A tryptophan near the C-terminus of RimM, a ribosome maturation factor from a Xanthomonadales bacterium, sits in a loop among several aspartates and a terminal phenylalanine. This loop and the neighbouring strands form the site for a 78-residue minibinder. All structures and binding effects described here come from computation, not experiment.

Target: MSESSATADTRWVALGRLGKTHGLAGWMWIRSDCDPADAIFQYQPLRARQGKQCMDVIWEQSQIHAKGMIAKISGIDSPEQAKLWTSAVLEIPRDALPDAGEDSWYWADLQGLRVIGVDGFDFGKIDHLFDTGGGTIMAVRRGGKERLVPFILDQVVKQVNIAEGLITVDWDPDF

Starting binder: RSFAEANSQRITRAELERLKERSEEFYVRRLSDDIVIIIPTFRIGGRIVQAMVRVDEATGEIRLLILTPGFTLEQLLQ

Modelled complex:
């Protein structure tokens, strides 16, 4: 009988690992435990964990070669940055896996909504969401700029209007 | 005033490193060449406490926002 002793707020499922750096632009080798191996590039939200250090993983590009797979992660642009994450575990929350019976329509309903401040500031649209163990974060993009806005009802998120495609937030655009 | 403006405070690099050590886990997200967001999570008295830290690498400014009400920097550092 085996039993996980984990008691975290979310249960994470390992899908692979980040390997060593490749080249000078921040590309990394990817060890995938998925079947097919390249399915790892289709799962979201995905995080990398190394000890206590975590980051959300957004794939910019991937290449599949006879010797393995390499990929470029958004925000990792040099071998020095990439090296910090070598051997990190690539994980997804269990409730985000389609084959676990997870209903993810709530996050799908939120993706693409326009985020407007209570003062009228246009933060842009929700590109994706991710879970940090303490709560959900919205990654909101406008043009080339990205902002992270915590999804905290009443304190930060003042209104969610799915029908009009709008979320109203009390948030500092310069944070 | 936004929630972040009303409730954020400056911290030192040393305080940030202690927060990372004291946290159960922390997320790191680079937003630009200069801006890094760190999101640590703590367990204090059975409660989950989340904070958000904005590091401006160009100026050295580090701002902390404790997202869970009722907690202080001192409590997080202990």
């Amino acid at each position: 009988m085996s039993e996980s002793s984990a008691t975290a707020d979310t249960r994470w499922v390992a899908l692979g690992r980040l390997g060593k750096t490749h080249g000078l632009a921040g590309w990394m080798w990817i060890r995938s435990d998925c079947d097919p191996a390249d399915a790892i590039f289709q799962y979201q939200p995905l995080r990398a964990r190394q000890g206590k250090q975590c980051m959300d993983v957004i794939w910019e590009q991937s290449q599949i070669h006879a010797k393995g797979m390499i990929a470029k992660i958004s925000g990792i642009d040099s071998p020095e940055q990439a090296k910090l994450w070598t051997s990190a575990v690539l994980e997804i929350p269990r409730d985000a896996l389609p084959d676990a019976g997870e209903d993810s329509w709530y996050w799908a309903d939120l993706q693409g909504l326009r985020v407007i401040g209570v003062d009228g500031f246009d933060f842009g649209k929700i590109d994706h969401l991710f879970d940090t163990g303490g709560g959900t974060i919205m990654a909101v993009r406008r043009g080339g700029k990205e902002r992270l806005v915590p999804f905290i009802l009443d304190q930060v998120v003042k209104q969610v209007n799915i029908a009009e495609g709008l979320i109203t937030v009390d948030w500092d655009p310069d944070f | 005033r936004s929630f972040a403006e009303a409730n954020s405070q400056r911290i030192t690099r040393a305080e940030l490193e202690r927060l990372k050590e004291r946290s159960e886990e922390f997320y790191v997200r680079r937003l630009s060449d200069d801006i890094v967001i760190i999101i640590p999570t703590f367990r204090i008295g059975g409660r989950i406490v989340q904070a958000m830290v904005r590091v401006d690498e160009a100026t050295g400014e580090i701002r902390l926002l404790i997202l869970t009400p009722g907690f202080t920097l001192e409590q997080l550092l202990q």

The binder lays its β-sheet against target residues Phe130, Thr132, Ile137, Leu148, Pro150, Trp171 and Phe175. Its first helix lies beside target Trp171 and Asp172, while its first strand pairs with the target backbone at Lys52 and Cys54. Each mutant is built from the incumbent, the best design so far, and compared with it.

The first replacement is E5Y. Binder Glu5, in the first helix, rests against target Asp172, bringing like charges together. The mutant is predicted to be neutral, and the incumbent stays. Tyrosine removes the repulsion but hardly reaches Asp172, and binder Arg63 loses its salt bridge to that aspartate, so gain and loss may cancel.

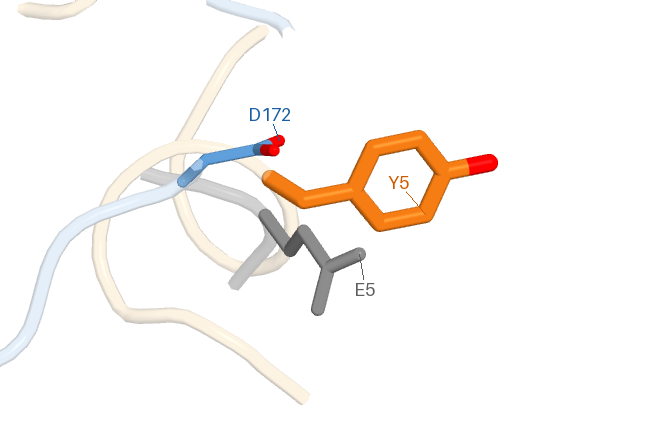
E5Y beside target Asp172, with the old side chain in gray, the new one in orange and the target in blue. The close-ups each come from a single predicted structure, whose polar contacts are dashed; the discussion ignores those that don't recur across predictions.

In Q50A, the residue replaced is a third-strand glutamine that hydrogen-bonds to target Thr132 and lies against Gly134. Predicted binding is essentially unchanged, so Gln50 is retained. Alanine keeps the Gly134 contact without the hydrogen bond, and the binder also gives up bonds to target Lys52 and Arg47. These polar links appear to contribute little on balance.

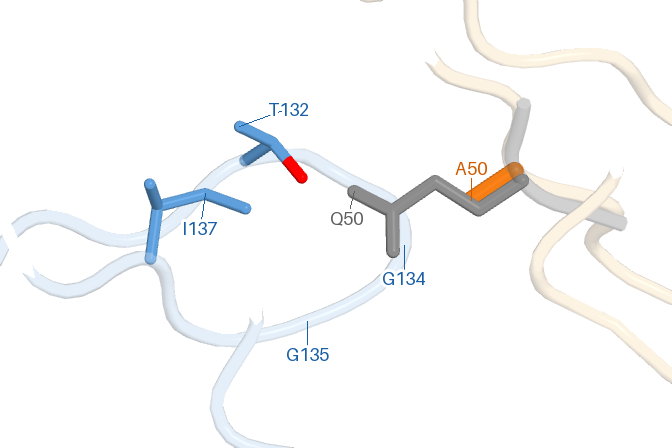
Q50A with target Thr132, Gly134, Gly135 and Ile137.

Binder Glu24, on the first strand, only grazes target Lys52. Its replacement, E24T, is predicted to be deleterious and is discarded. The mutant cannot be placed on the target with confidence, and the glutamate's marginal contact does not explain why.

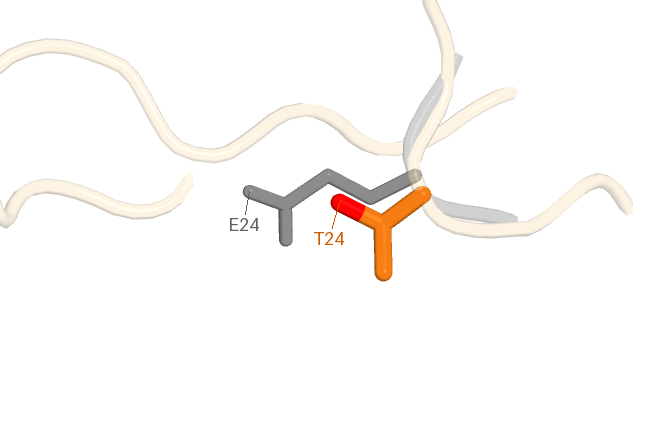
E24T, with no target residue near enough to be drawn.

S2K/E25L alters two regions. Binder Ser2, at the N-terminus, touches target Trp171 and Asp172; Glu25, on the first strand, forms salt bridges with target Arg47 and Arg49 and lies against Cys54. The pair is predicted to diminish binding sharply, leaving the starting design as incumbent. Again no reliable bound structure emerges. Leucine cannot pair with the arginines, which may matter, but the effects of the two replacements cannot be separated.

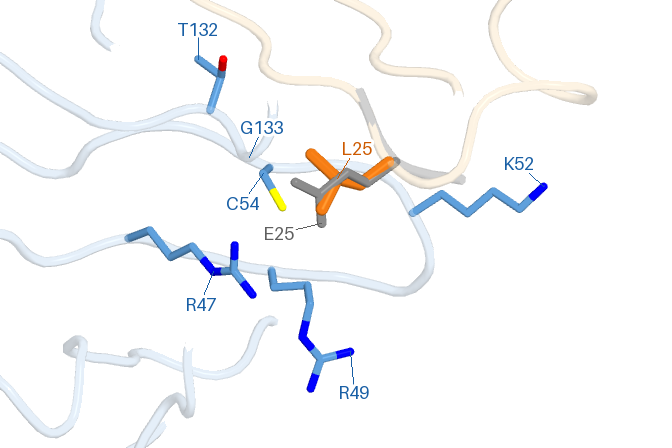
E25L with target Arg47, Arg49, Lys52, Cys54, Thr132 and Gly133.

Y27V shortens another first-strand residue. Binder Tyr27 hydrogen-bonds to target Arg47 and the backbone of Asp131, and packs against Arg47, Cys54, Met55, Phe130 and Thr132. The replacement is predicted to be beneficial, and this mutant becomes the incumbent.

Valine only brushes target Phe130 and Thr132, but its neighbours rearrange. Binder Ile39 now reaches Phe130, and Glu25 exchanges its salt bridge with target Arg47 for a hydrogen bond to the Gly133 backbone, while the bonds from binder Glu21 and Ser23 to target Lys52 disappear. Valine suits a β-strand, and removing the bulky ring may let the sheet settle better around Phe130. A residue with many contacts can still be worth replacing.

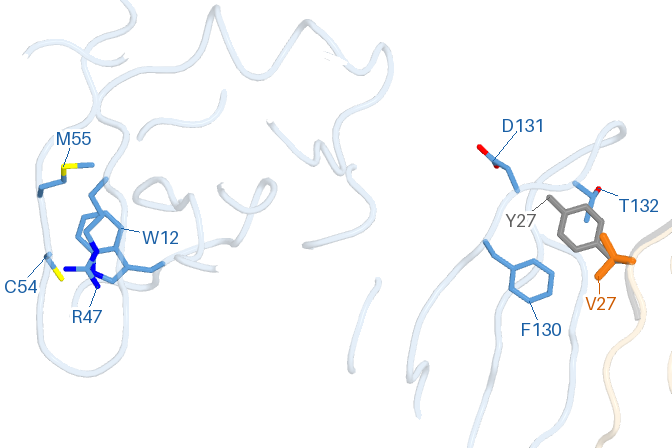
Y27V with target Trp12, Arg47, Cys54, Met55, Phe130, Asp131 and Thr132.

L31E/L67R puts charges in place of two loop leucines. Binder Leu31 packs against target Glu146 and Leu148; Leu67 covers Pro150 and Ile152, and its backbone hydrogen-bonds to Gln155. This mutant is predicted to diminish binding, and both leucines stay. Glu31 bonds to the backbone of target Leu148, and Arg67 to that of Thr136. However, the glutamate sits against the like-charged Glu146, and the arginine brings a charge onto a nonpolar patch. Either could be responsible.

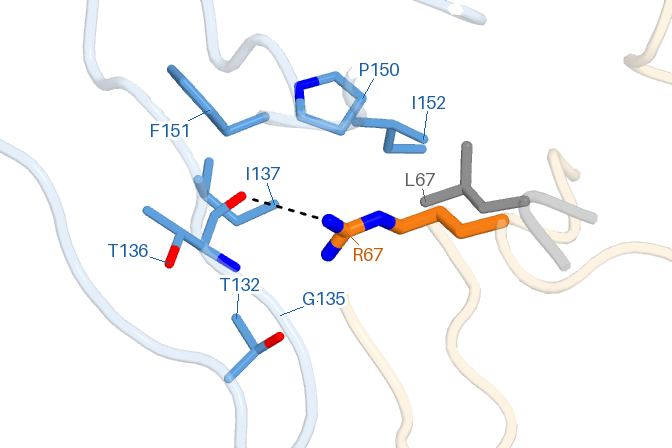
L67R with target Gly135, Thr136, Ile137, Pro150 and Ile152, among others.

Q50F returns to the binder glutamine that bonds to target Thr132 and touches Gly134. The predicted effect is deleterious, and the incumbent stands. The ring spreads over target Gly134, Gly135, Ile137, Pro150 and Ile152, but binder Glu25 and Thr41 lose their contacts with Gly133. Since alanine was tolerated in the starting design, the trouble is more likely the added bulk, displacing the sheet from the glycine-rich loop, than the missing hydrogen bond.

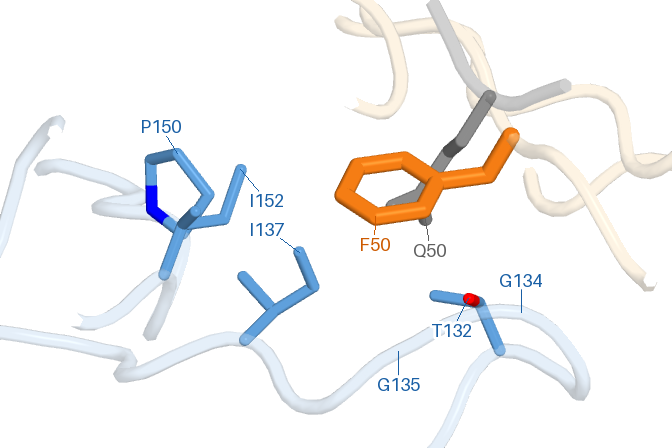
Q50F with target Thr132, Gly134, Gly135, Ile137, Pro150 and Ile152.

On the fourth strand, binder Leu65 lies against target Trp171 and Phe175. L65M is predicted to be neutral and is not adopted. Methionine touches the same rings, suggesting that one aliphatic side chain covers them about as well as the other.

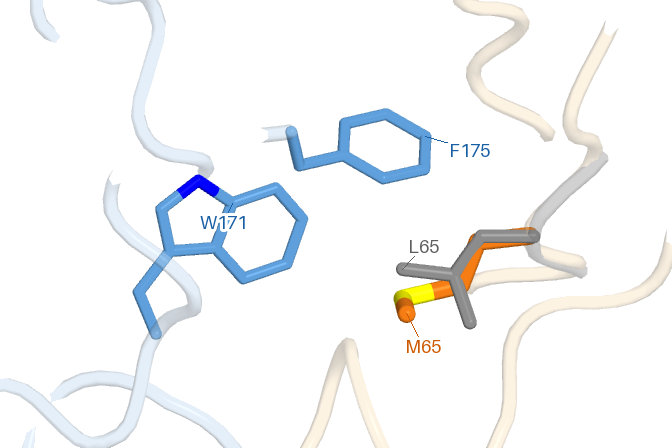
L65M with target Trp171 and Phe175.

E25M removes the glutamate that, in the incumbent, hydrogen-bonds to the backbone of target Gly133. The prediction shows no appreciable change in binding, so Glu25 remains. Methionine packs against target Thr132, and binder Thr41 gains a bond to that residue's backbone, perhaps compensating. With valine at binder position 27, a charge at position 25 seems unnecessary.

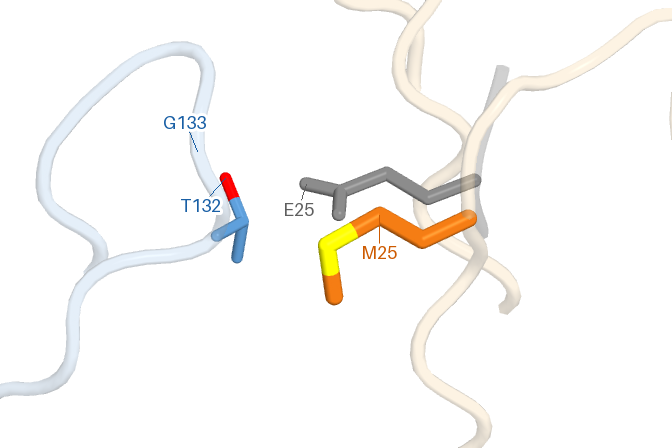
E25M with target Thr132 and Gly133.

Binder Ile37 projects from the second strand onto target Leu148. The I37S mutant is predicted to be deleterious and is set aside. Serine scarcely reaches the leucine, and no new contact appears elsewhere. The likely cost is the hydrophobic packing that a small polar side chain cannot supply.

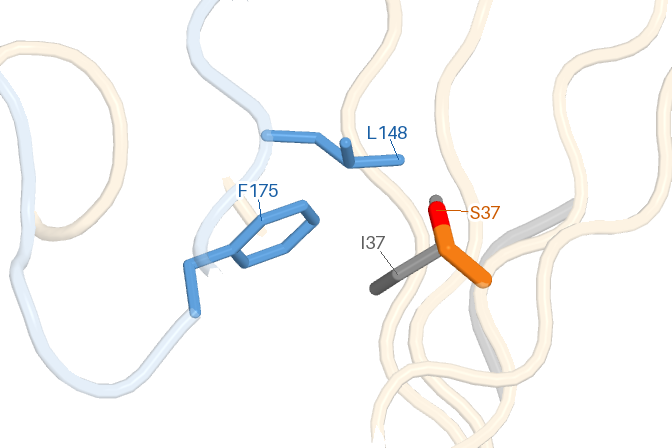
I37S with target Leu148 and Phe175.

S2R/L65K introduces two basic residues. Binder Ser2 touches target Trp171 and Asp172, and Leu65 rests on Trp171 and Phe175. Together the replacements are predicted to boost binding, and both pass into the new incumbent. Arg2 forms a salt bridge with target Asp119, while Lys65 keeps the contacts with both rings. Positive charge plausibly complements this acidic region, although the gain cannot be assigned to either replacement alone.

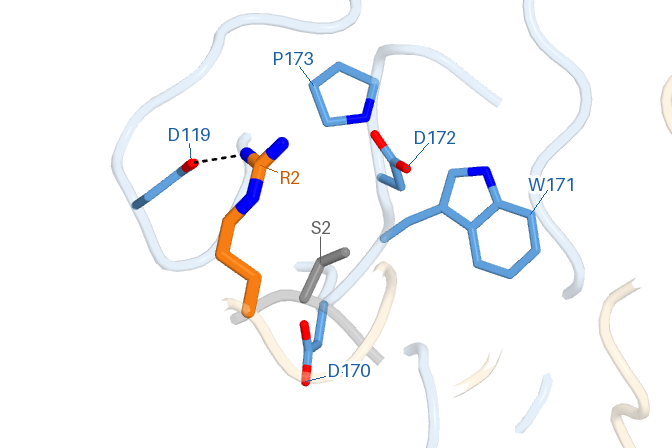
S2R with target Asp119, Asp170, Trp171, Asp172 and Pro173.

K65P replaces the newly installed lysine where it lies across target Trp171 and Phe175. Proline is predicted to diminish binding, so lysine stays. Pro65 touches Phe175 but not Trp171, and binder Leu67 loses its backbone bond to target Gln155. Proline lacks a backbone NH and fits poorly in most strands, so local distortion probably adds to the loss of packing.

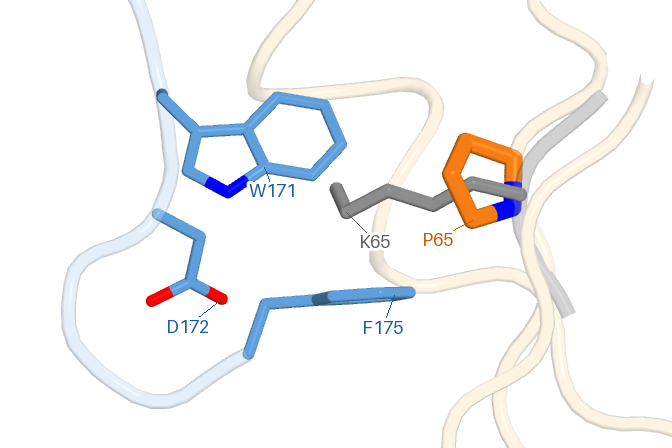
K65P with target Trp171, Asp172 and Phe175.

K65E reverses the charge of the binder residue on those same rings. This mutant is also predicted to be deleterious and is dropped. Glutamate still touches target Trp171 and Phe175, so the contacts alone do not explain the result. Repulsion from nearby target Asp172 is a reasonable inference.

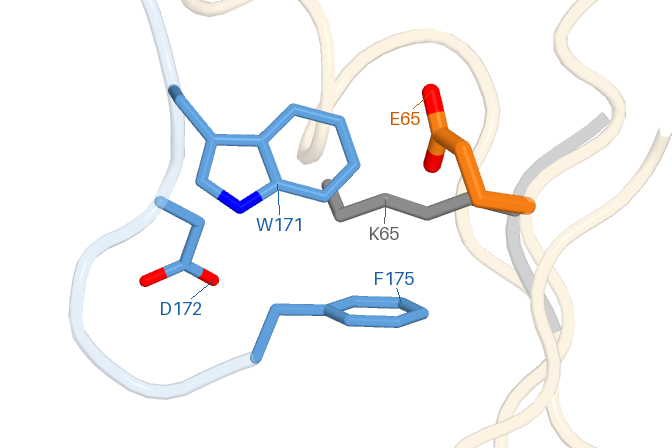
K65E with target Trp171, Asp172 and Phe175.

With K65Q, an uncharged amide takes the place of the lysine against target Trp171 and Phe175. The replacement is predicted to diminish binding, and the incumbent is unchanged. Both ring contacts persist, and glutamine has no negative charge, so repulsion cannot be the whole story at this position. Lysine may offer both a longer hydrocarbon stretch for the rings and a charge suited to the surroundings, though it forms no salt bridge in the model.

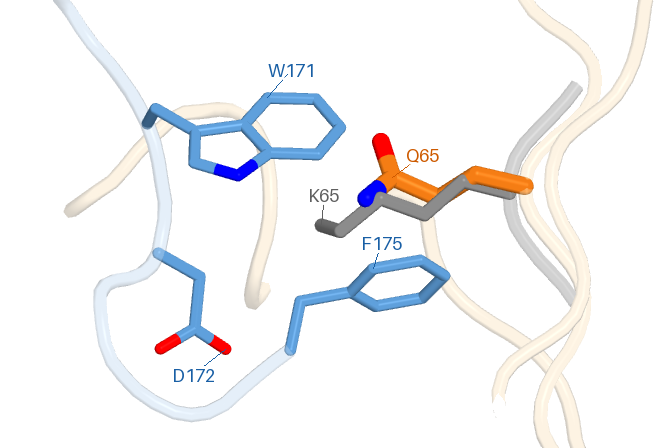
K65Q with target Trp171, Asp172 and Phe175.

K65M/L67W changes neighbouring residues. Binder Lys65 contacts target Trp171 and Phe175; Leu67 now packs against Pro150, Ile152 and Trp171 and keeps its backbone bond to Gln155. The pair is predicted to be strongly deleterious, and neither replacement is kept. Met65 holds both rings, whereas Trp67 gains target Ile137 but loses Trp171 and the Gln155 bond. Methionine matched leucine at position 65 earlier, which casts suspicion on the bulky tryptophan, but removing the lysine may contribute too.

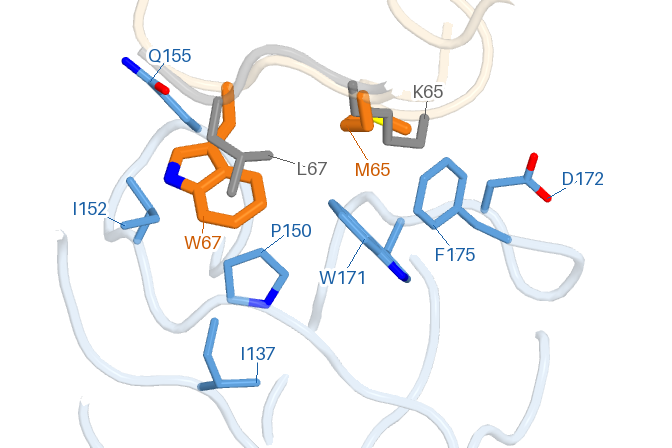
K65M/L67W with target Ile137, Pro150, Ile152, Gln155, Trp171, Asp172 and Phe175.

L67Q changes only the loop leucine that covers target Pro150, Ile152 and Trp171 and bonds through its backbone to Gln155. A deleterious effect is predicted, and Leu67 is retained. Glutamine still touches Ile152 and Trp171, but loses Pro150 and the Gln155 bond. Taken with the mutants containing arginine or tryptophan here, this suggests a preference for a nonpolar side chain of moderate size.

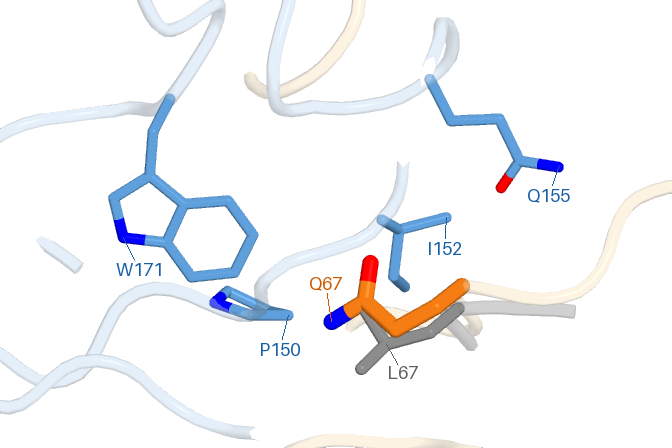
L67Q with target Pro150, Ile152, Gln155 and Trp171.

Binder Arg29, on the first strand, hydrogen-bonds to target His128, forms a salt bridge with Glu146, and packs against Phe130 and Leu148. R29K is predicted to be neutral, so the incumbent holds. Lysine preserves the packing but makes neither polar interaction, which suggests that the nonpolar part of arginine does much of the work.

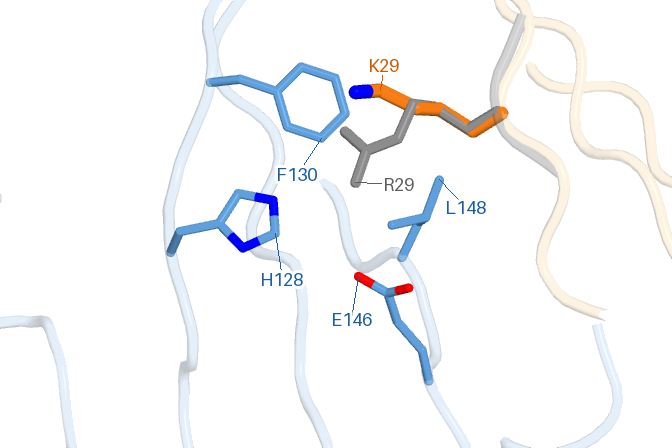
R29K with target His128, Phe130, Glu146 and Leu148.

R29Y places a ring where that arginine meets target His128, Phe130, Glu146 and Leu148. Tyrosine is predicted to boost binding, and the mutant takes over as incumbent. Tyr29 packs against Phe130, Glu146 and Leu148 and hydrogen-bonds to both His128 and Glu146. Its rigid ring probably covers the nonpolar surface better than flexible arginine or lysine, while its hydroxyl satisfies the polar rim.

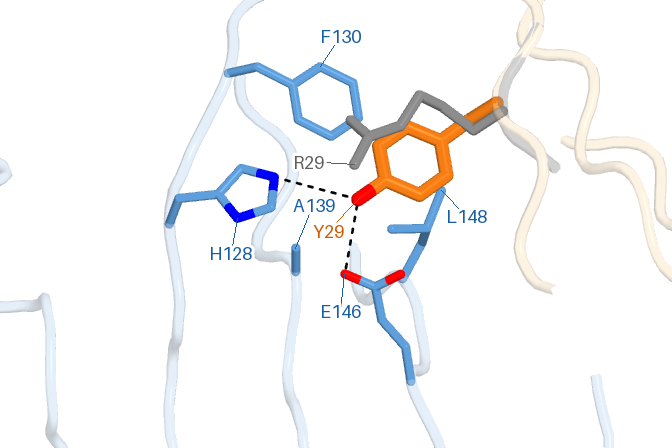
R29Y with target His128, Phe130, Ala139, Glu146 and Leu148.

The best design overall carries S2R/Y27V/R29Y/L65K. It is predicted to bind far better than the starting design, and its interface is modelled with confidence.

Final binder: RRFAEANSQRITRAELERLKERSEEFVVYRLSDDIVIIIPTFRIGGRIVQAMVRVDEATGEIRLKILTPGFTLEQLLQ

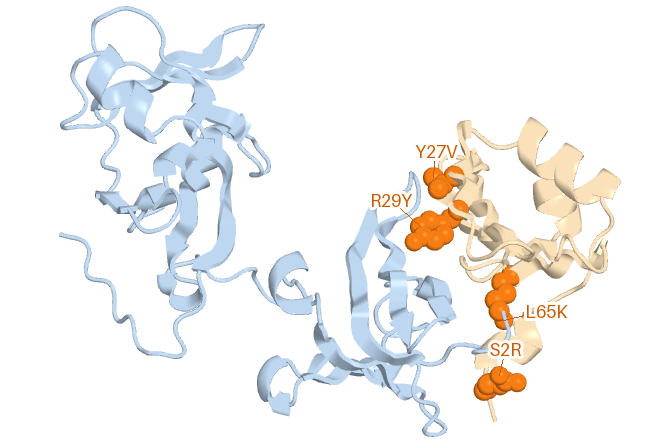
The final complex, with the target in pale blue, the binder in pale orange and the side chains that differ from the start as orange spheres.

On this target, the predictions favor a binder sheet that covers the nonpolar surface running from Phe130 and Leu148 through Pro150 and Ile152 to Trp171 and Phe175. Binder position 29 does best with tyrosine, which combines packing with hydrogen bonds to target His128 and Glu146, while position 27 does better with compact valine than with tyrosine. Position 37 calls for a hydrophobic side chain such as isoleucine against target Leu148, and position 67 for leucine against Pro150, Ile152 and Trp171. Binder Ile39 and Met52 complete this surface, although neither was varied.

Near the target's acidic C-terminus, the predictions favor a long side chain at binder position 65, with lysine preferred to glutamine, glutamate or proline. Binder Arg63 supplies a salt bridge to target Asp172. Arg2 arrived with Lys65, but its own value is uncertain, and its salt bridge is absent from the final model. Positions 5 and 25 appear more permissive, although leucine at 25 was part of a strongly deleterious pair in the predictions, and the apparent sensitivity of position 24 is unexplained. The choices to avoid are a bulky ring at position 50, a small polar residue at 37, and a polar or probably an oversized one at 67.